# Reshaping a nanobody against a Thermoplasmata polysaccharide biosynthesis protein

The starting design is a 126-residue nanobody that sits with all three of its binding loops, CDR1 to CDR3, against the target, a polysaccharide biosynthesis protein from Thermoplasmata.

Starting design: EVQLVESGGGLVQPGGSLRLSCAASGRPENPFAMAWFRQAPGQEREFVAGIIQIRDRTLYADSVRGRFTNSRDNSKNTLYLQMNSLRAEDTAVYYCAAVTGFDISNLEDPSEYKYWGQGTLVTVSS

Target: MKVALLCSWGGHMQQMFELRDAWGKHDYEIITYESERIKGMDEPLIRIFPPWISRLKFLWSLGKAVVKLTFDRPDVLISTGMGMTDIFLFPYCKKILRTYTIYIESAADVCKISGTGAFVRRFSDRFLVKWEELAEEIGAEYKGGVF

Computed backbone of the complex, before any changes:
């Protein structure tokens, strides 16, 4: 299967690699923000220009990513968090490409999900949270028991 | 946890039709794959039809292809099996199965599925 992985550089990417047993044996690609920290990575990358630096460059790089994903359609989309990129790619992959979508809320707050998580949940076939009490409160899956 | 409840089984004459339903509930609401299996007395469970949530891809056993139609209503989380041109050899308990993980190599293998309904009996008899 083909798996697309959405994660910002840093902690979100570390969380994604903690899940490598789930995706690492498949044909995968990592979608992440352009940064010095991803230089030298051997993994296949799709690079998105960060929106907080330039909205025009972000939209251009996002548009190129959408074209690539359309021609080489993923079967599964997994995100541990990539902010504005999640907001665009989850609806597109779920509704247009008909990809199976998984969102893993990585926020440390035991009481609530992120604003990005709240939006993409409606486009997520699986929506997992880090805390069991929060999972029960909002009707989501607990990450520790299911993945 | 996914919970599956089958319905729609019954007694039907040869050549008749039935529509089975499998209501999925629990979390995740949208399992990665769902399938119908059947088991006649003294037989092993046999794959009937499956559907993958990736672009609604379907697979049928050769014995039912052209007679049975597997479909999914995502708005109701319900899997349907429309069974037409029923034969006596279709008599079995029909089970709905689901799996939430995407690491599946063989959709026809019952050991790949983690969640099972209790079954609904279909009897095809004169």
């Amino acid at each position: 299967m083909k798996v697309a992985l959405l994660c910002s550089w840093g902690g979100h990417m570390q969380q994604m690699f903690e899940l490598r047993d789930a995706w690492g044996k498949h044909d995968y690609e990592i979608i992440t923000y352009e940064s010095e920290r991803i230089k030298g990575m051997d993994e296949p990358l799709i690079r998105i220009f960060p929106p907080w630096i330039s909205r025009l460059k972000f939209l251009w790089s996002l548009g190129k990513a959408v074209v690539k994903l359309t021609f080489d359609r993923p079967d599964v989309l997994i995100s541990t968090g990539m902010g504005m990129t999640d907001i665009f790619l989850f609806p597109y992959c779920k509704k247009i490409l008909r990809t199976y979508t998984i969102y893993i809320e990585s926020a440390a707050d035991v009481c609530k999900i992120s604003g990005t998580g709240a939006f993409v949940r409606r486009f997520s076939d699986r929506f997992l949270v880090k805390w069991e009490e929060l999972a029960e409160e909002i009707g989501a899956e607990y990450k520790g028991g299911v993945f | 946890e996914v919970q599956l409840v089958e319905s729609g089984g019954g007694l039907v004459q040869p050549g008749g039709s039935l529509r089975l339903s499998c209501a999925a509930s629990g979390r995740p609401e949208n399992p990665f794959a769902m399938a119908w299996f059947r088991q006649a007395p003294g037989q092993e469970r046999e794959f009937v039809a499956g559907i993958i949530q990736i672009r609604d891809r379907t697979l049928y056993a050769d014995s039912v292809r052209g007679r049975f139609t597997n479909s999914r209503d995502n708005s109701k989380n319900t899997l349907y099996l429309q069974m037409n041109s029923l034969r006596a050899e279709d008599t079995a308990v029909y089970y709905c199965a689901a799996v939430t993980g995407f690491d599946i190599s063989n959709l026809e293998d019952p050991s790949e599925y983690k969640y099972w309904g209790q079954g609904t009996l279909v009897t095809v008899s004169s």

Numbering runs sequentially along each chain, without an antibody scheme. In CDR1, F32 rests on target M1 and Y100. In CDR2, R55 forms a salt bridge with target D75. In CDR3, F102 nestles among target M1, A22, H26, V76, I78 and I102, while its neighbour D103 pairs with target K25.

Every structure and binding effect here is a computed prediction, not a measurement. Each step makes replacements in the working design, the best one so far.

## 1. F32W and I54Y

If the binder carried F32W and I54Y, would it bind more strongly? No, predicted binding weakens sharply.

Binder F32 lies against target M1 and Y100, and binder I54 against target D75. Both replacements add aromatic bulk that may crowd this patch, but the variant has no reliable pose to confirm it. Neither is kept.

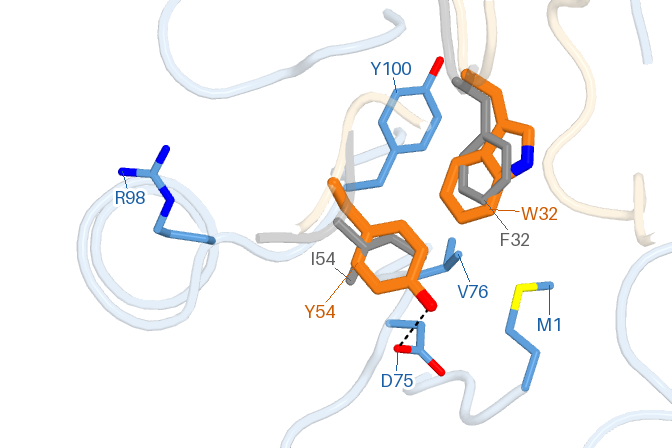
F32W and I54Y near target M1, D75 and Y100, with old side chains gray, new ones orange and target residues blue. The close-ups each come from a single predicted structure, whose polar contacts are dashed; the discussion ignores those that don't recur across predictions.

## 2. F32H and D103R

Would the variant with F32H and D103R bind more weakly or more strongly? Much more weakly, the prediction says.

Histidine makes the ring at binder position 32 more polar, and arginine puts a positive charge where aspartate pairs with target K25. Either could hurt, and no convincing complex emerges. The working design stays.

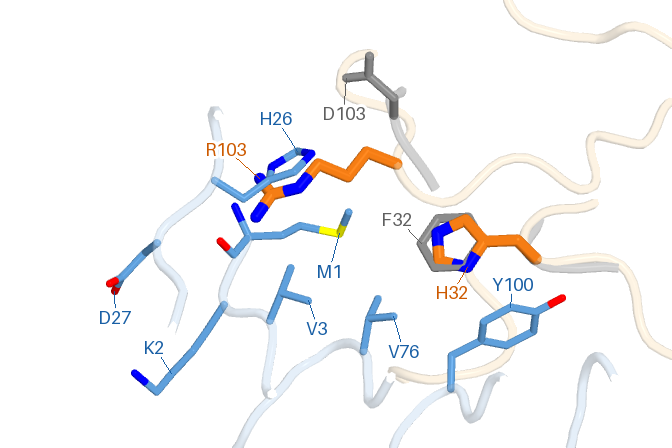
F32H and D103R laid onto the earlier pose, near target M1, H26 and Y100.

## 3. P31H

In what direction, if any, would P31H move binding? Steeply downward, as modelled.

Binder P31 only grazes target Y100, and the variant cannot be placed reliably, so contacts do not explain the drop. Proline may hold CDR1 in a shape that presents neighbouring F32. It is retained.

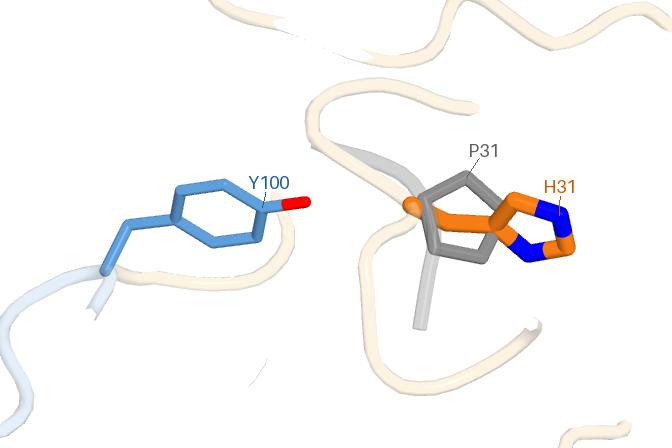
P31H laid onto the earlier pose, beside target Y100.

## 4. D103N and S105D

With D103N and S105D, does the binder become less sticky? No, it is predicted to become stickier.

Binder N103 gives up the salt bridge to target K25 but still leans on it, and gains hydrogen bonds to target H26 and the A22 backbone. An amide can donate hydrogen bonds, which charged aspartate cannot. Binder D105 brushes K25, where serine has no lasting contact. Either replacement may contribute, and both join the working design.

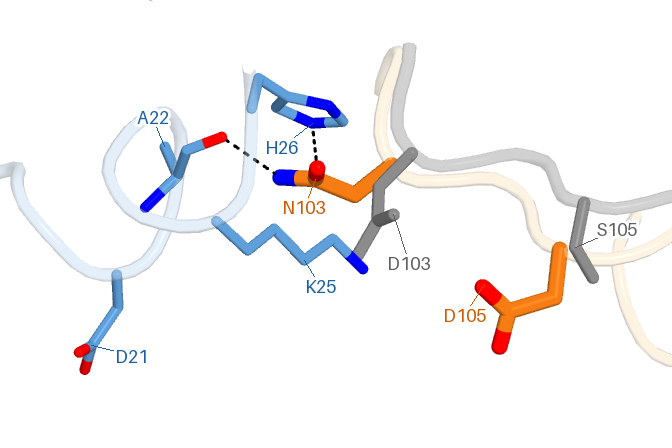
D103N and S105D near target A22, K25 and H26.

## 5. R55G

Would R55G strengthen the binder's hold? No, the computed hold is far weaker.

Binder R55 pairs with target D75, hydrogen-bonds to the backbone of target P74 and L97, and lies along target R73 and R98 despite their like charge. Glycine has no side chain to do this work, which probably explains why no dependable pose remains. Arginine stays.

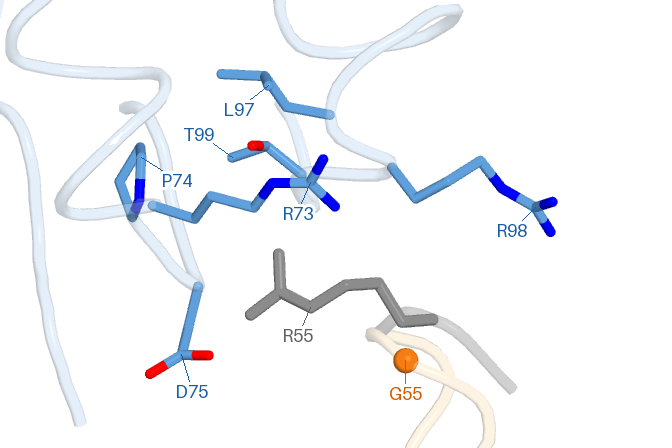
R55G near target R73, P74, D75, L97 and R98.

## 6. Q53A and G101S

Would Q53A with G101S bind more weakly than the working design, or more strongly? More strongly, by prediction.

Binder A53 still touches target Y100, with a smaller, nonpolar side chain. Binder S101 keeps glycine's faint contact with target R126 and also skims target F147, which binder F102 now presses against. The fit may be snugger, though neither replacement can be credited alone. Both carry forward.

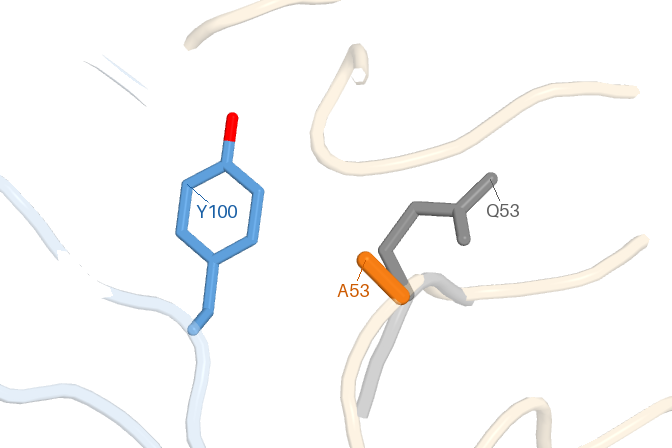
Q53A beside target Y100.

## 7. I54V and R55K

Which way, if at all, would I54V and R55K shift binding? Downward, as computed.

Binder V54 touches target D75 as isoleucine does. Binder K55 keeps the D75 salt bridge but loses arginine's hydrogen bonds to the backbone of target P74, L97 and R98. This suggests that charge alone cannot replace arginine's broad hydrogen-bonding head. Both are dropped.

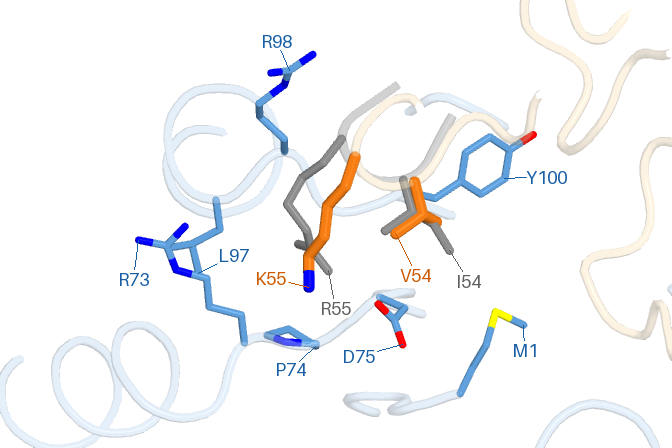
I54V and R55K near target P74, D75, L97 and R98.

## 8. P28T and R55H

Do P28T and R55H make the binder less sticky? Yes, it is expected to be less sticky.

Binder T28 loses proline's contact with target R126 but adds a hydrogen bond to target E141, and binder R27 and E29 gain contacts too. The shorter H55 hardly reaches target R73, D75, L97 and R98. Losing arginine's bonds plausibly outweighs the CDR1 gains, and neither replacement is kept.

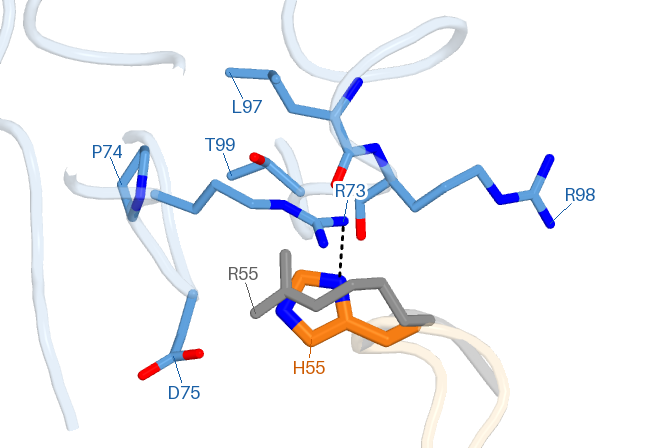
R55H near target R73, D75, L97 and R98.

## 9. R55Q and F102M

If the binder carried R55Q and F102M, would binding get stronger? No, it is predicted to weaken greatly.

Binder Q55 reduces arginine's network to hydrogen bonding with target D75. Binder M102 still meets target M1, V76 and I78 but loses A22, H26, I102 and F147, as though a slender chain underfills the space the ring occupies. The two effects cannot be separated, and both replacements are discarded.

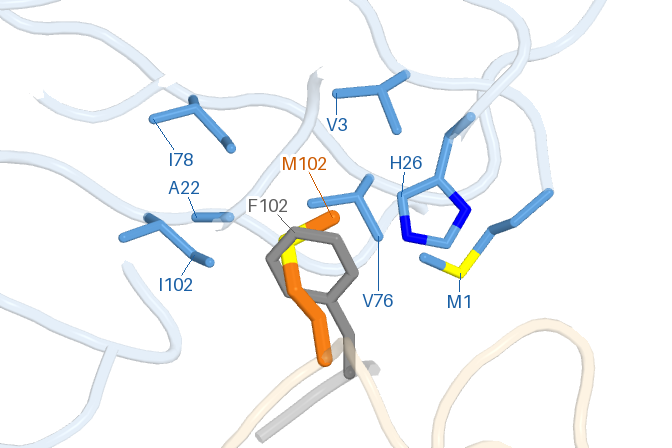
F102M among target M1, A22, H26, V76, I78 and I102.

## 10. R27I and T100V

Would R27I with T100V give weaker or stronger binding? Weaker, according to the prediction.

Binder R27 hydrogen-bonds to the backbone of target A135 and A140, whereas nonpolar isoleucine finds no steady partner. Binder V100 trades a backbone hydrogen bond with target R126 for packing, and binder P28 loses its R126 contact. The missing polar bonds may be the cost. The working design is unchanged.

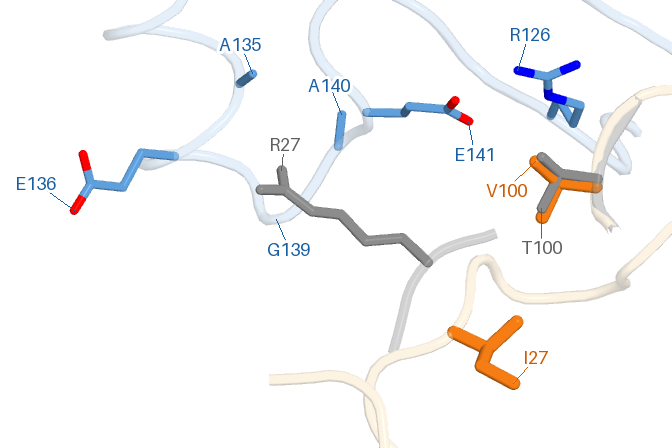
R27I and T100V near target R126, A135 and A140.

## 11. I54Q

In what direction would I54Q move binding? Far downward, in the model.

Binder I54 rests on target D75. Glutamine instead meets target R98 and Y100 and hydrogen-bonds to target D125. Meanwhile binder F32 loses its backbone hydrogen bond to Y100, binder R55 its packing on target R73, and binder D56 its salt bridge with R98. The new contacts seem to disturb the neighbours, and glutamine is not adopted.

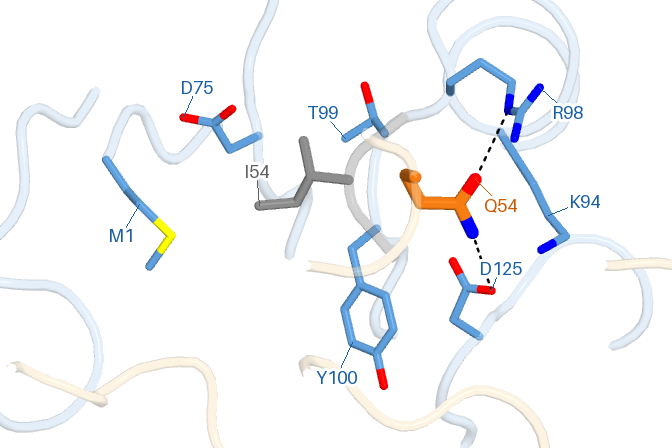
I54Q near target D75, R98, Y100 and D125.

## 12. I54P

With I54P, does the binder lose stickiness? No, its predicted stickiness rises.

Binder P54 keeps the contact with target D75 and adds one with target Y100, although binder F102 leaves target F147. Proline's compact, nonpolar ring may fit well here while steadying the backbone next to binder R55. It enters the working design.

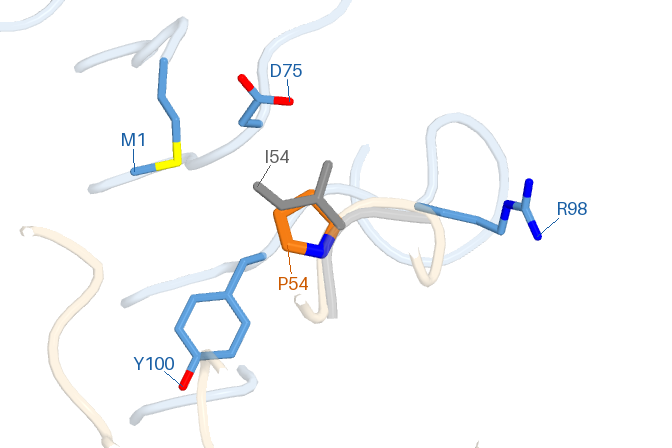
I54P near target D75 and Y100.

## 13. T100F and N103D

Would T100F and N103D tighten binding? No, modelled binding weakens instead.

Binder T100 only brushes target Y100 and R126, while F100 packs against R126 and makes a backbone hydrogen bond to it. Binder D103 regains the salt bridge with target K25 and still bonds to target H26, but no longer to the A22 backbone. Binder P28 also loses R126, and binder F102 loses target M1. These losses may outweigh the gains, and neither replacement stays.

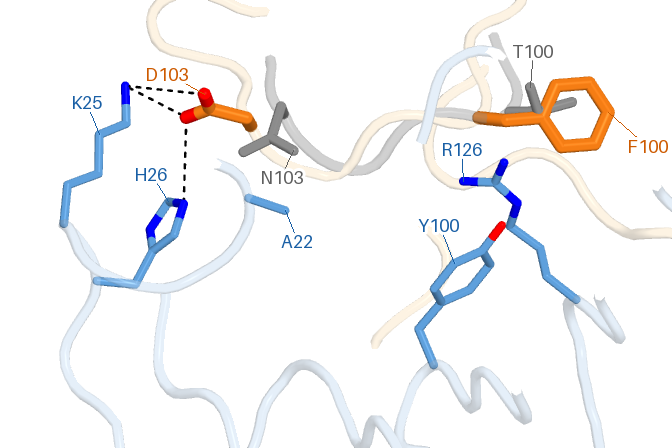
T100F and N103D near target A22, K25, H26 and R126.

## 14. F32Y and R55G

Would F32Y with R55G bind more weakly or more strongly? Far more weakly, as computed.

Binder Y32 still lies on target Y100 but loses the backbone hydrogen bond there and the contact with target M1. Binder G55 retains only a backbone bond to target R98. R55G alone is very damaging in step 5, so tyrosine's share is unclear. Both are set aside.

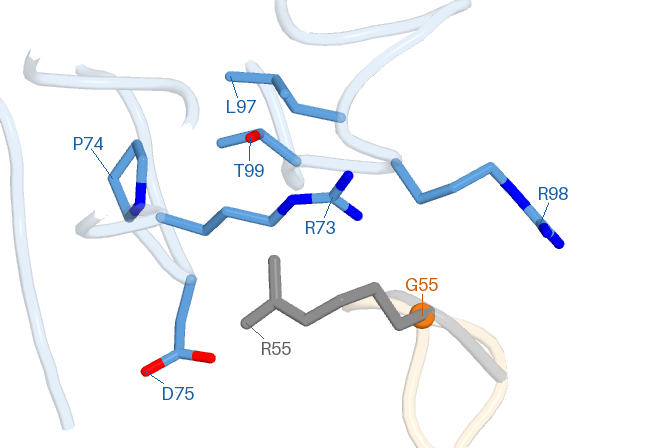
R55G near target P74, D75, L97 and R98.

## 15. T100Y and N106D

Where, if anywhere, would T100Y and N106D take binding? Downward, by prediction.

The binder's new tyrosine engages target R126 as phenylalanine does in step 13, and binder P28 again loses that contact, though binder R27 and E29 gain contacts. Binder position 106 has no stable contact before or after. Larger residues at binder position 100 may compete with P28, but no step isolates this. The working design stands.

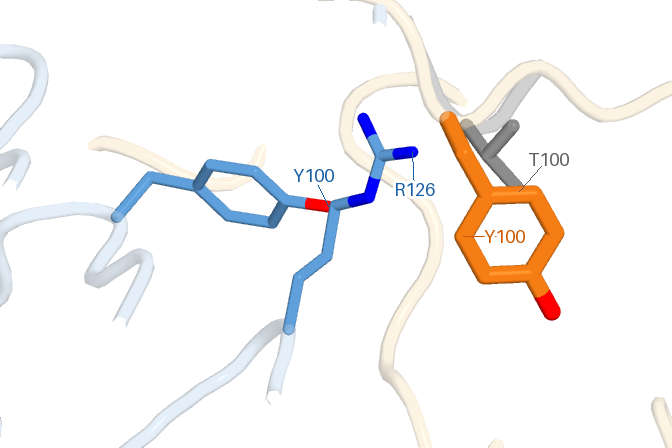
Binder T100Y beside target Y100 and R126.

## 16. P28T and L107P

Is the binder less sticky with P28T and L107P? No, it is predicted to be about equally sticky.

Binder P28 rests on target R126, whereas T28 only skims target R121, D125 and R126. Binder position 107 makes no steady contact either way. CDR2 loses some contacts while binder N30 and T100 gain others, perhaps balancing out. Neither replacement is taken up.

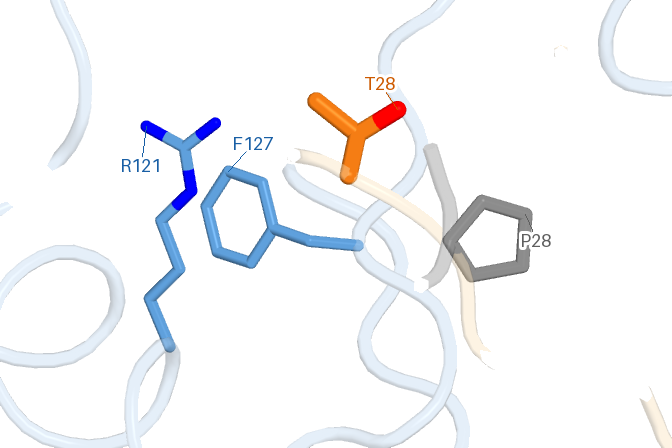
P28T near target R121 and F127, with the old binder laid onto the new pose.

## 17. F32V and P54W

If the binder carried F32V and P54W, would it hold more strongly? No, expected binding falls sharply.

Valine removes the ring that meets target M1 and Y100, and tryptophan puts a large ring where proline fits against target D75 and Y100. A gap or a clash is plausible, but there is no trustworthy pose to inspect. Both are rejected.

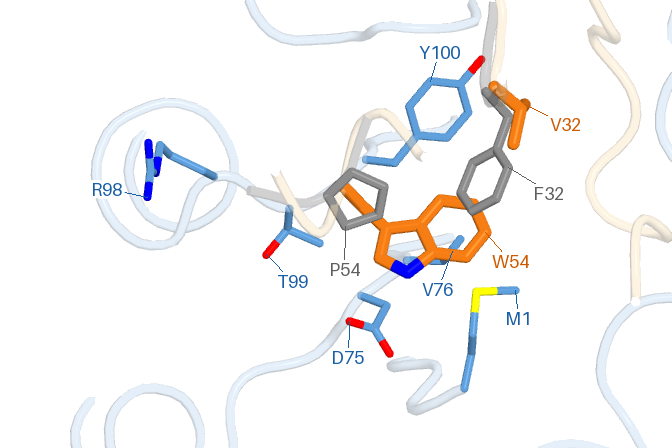
F32V and P54W laid onto the earlier pose, near target M1, D75 and Y100.

## The resulting design and the target's preferences

The best design overall comes from step 12 and carries Q53A, I54P, G101S, D103N and S105D. It is predicted to bind far better than the start, with a confidently modelled interface.

Final design: EVQLVESGGGLVQPGGSLRLSCAASGRPENPFAMAWFRQAPGQEREFVAGIIAPRDRTLYADSVRGRFTNSRDNSKNTLYLQMNSLRAEDTAVYYCAAVTSFNIDNLEDPSEYKYWGQGTLVTVSS

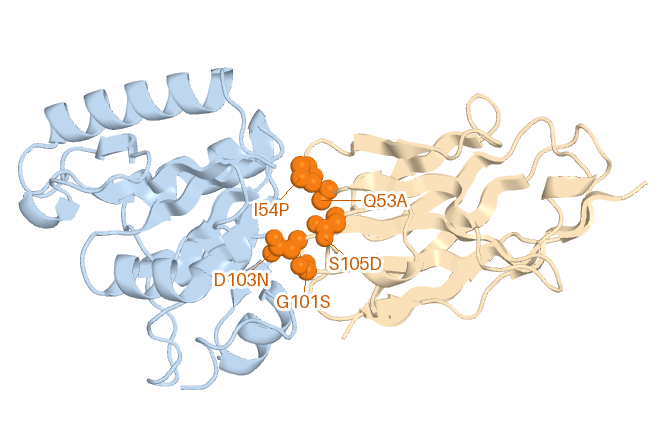
The whole final complex, with the target pale blue, the binder pale orange and side chains that differ from the start as orange spheres.

The predictions favor arginine at binder position 55, where it pairs with target D75 and bonds to nearby backbone. They also favor phenylalanine at binder position 32, against target M1 and Y100, and at 102, in the largely hydrophobic patch around target V76 and I78, although neither ring is replaced on its own.

Around these anchors, the favored binder keeps P31 and sets compact A53 and P54 against target Y100. It uses N103 to hydrogen-bond with target A22 and H26, while D105 ends up supplying the salt bridge to target K25.

The predictions argue against histidine at binder position 31, glutamine at 54 and every substitute tried at 55, even lysine. Paired replacements also cast doubt on large aromatics at 54 and on valine or aromatics at 100. Avoid gaining a contact at the expense of the packing and hydrogen bonds that its neighbours already make.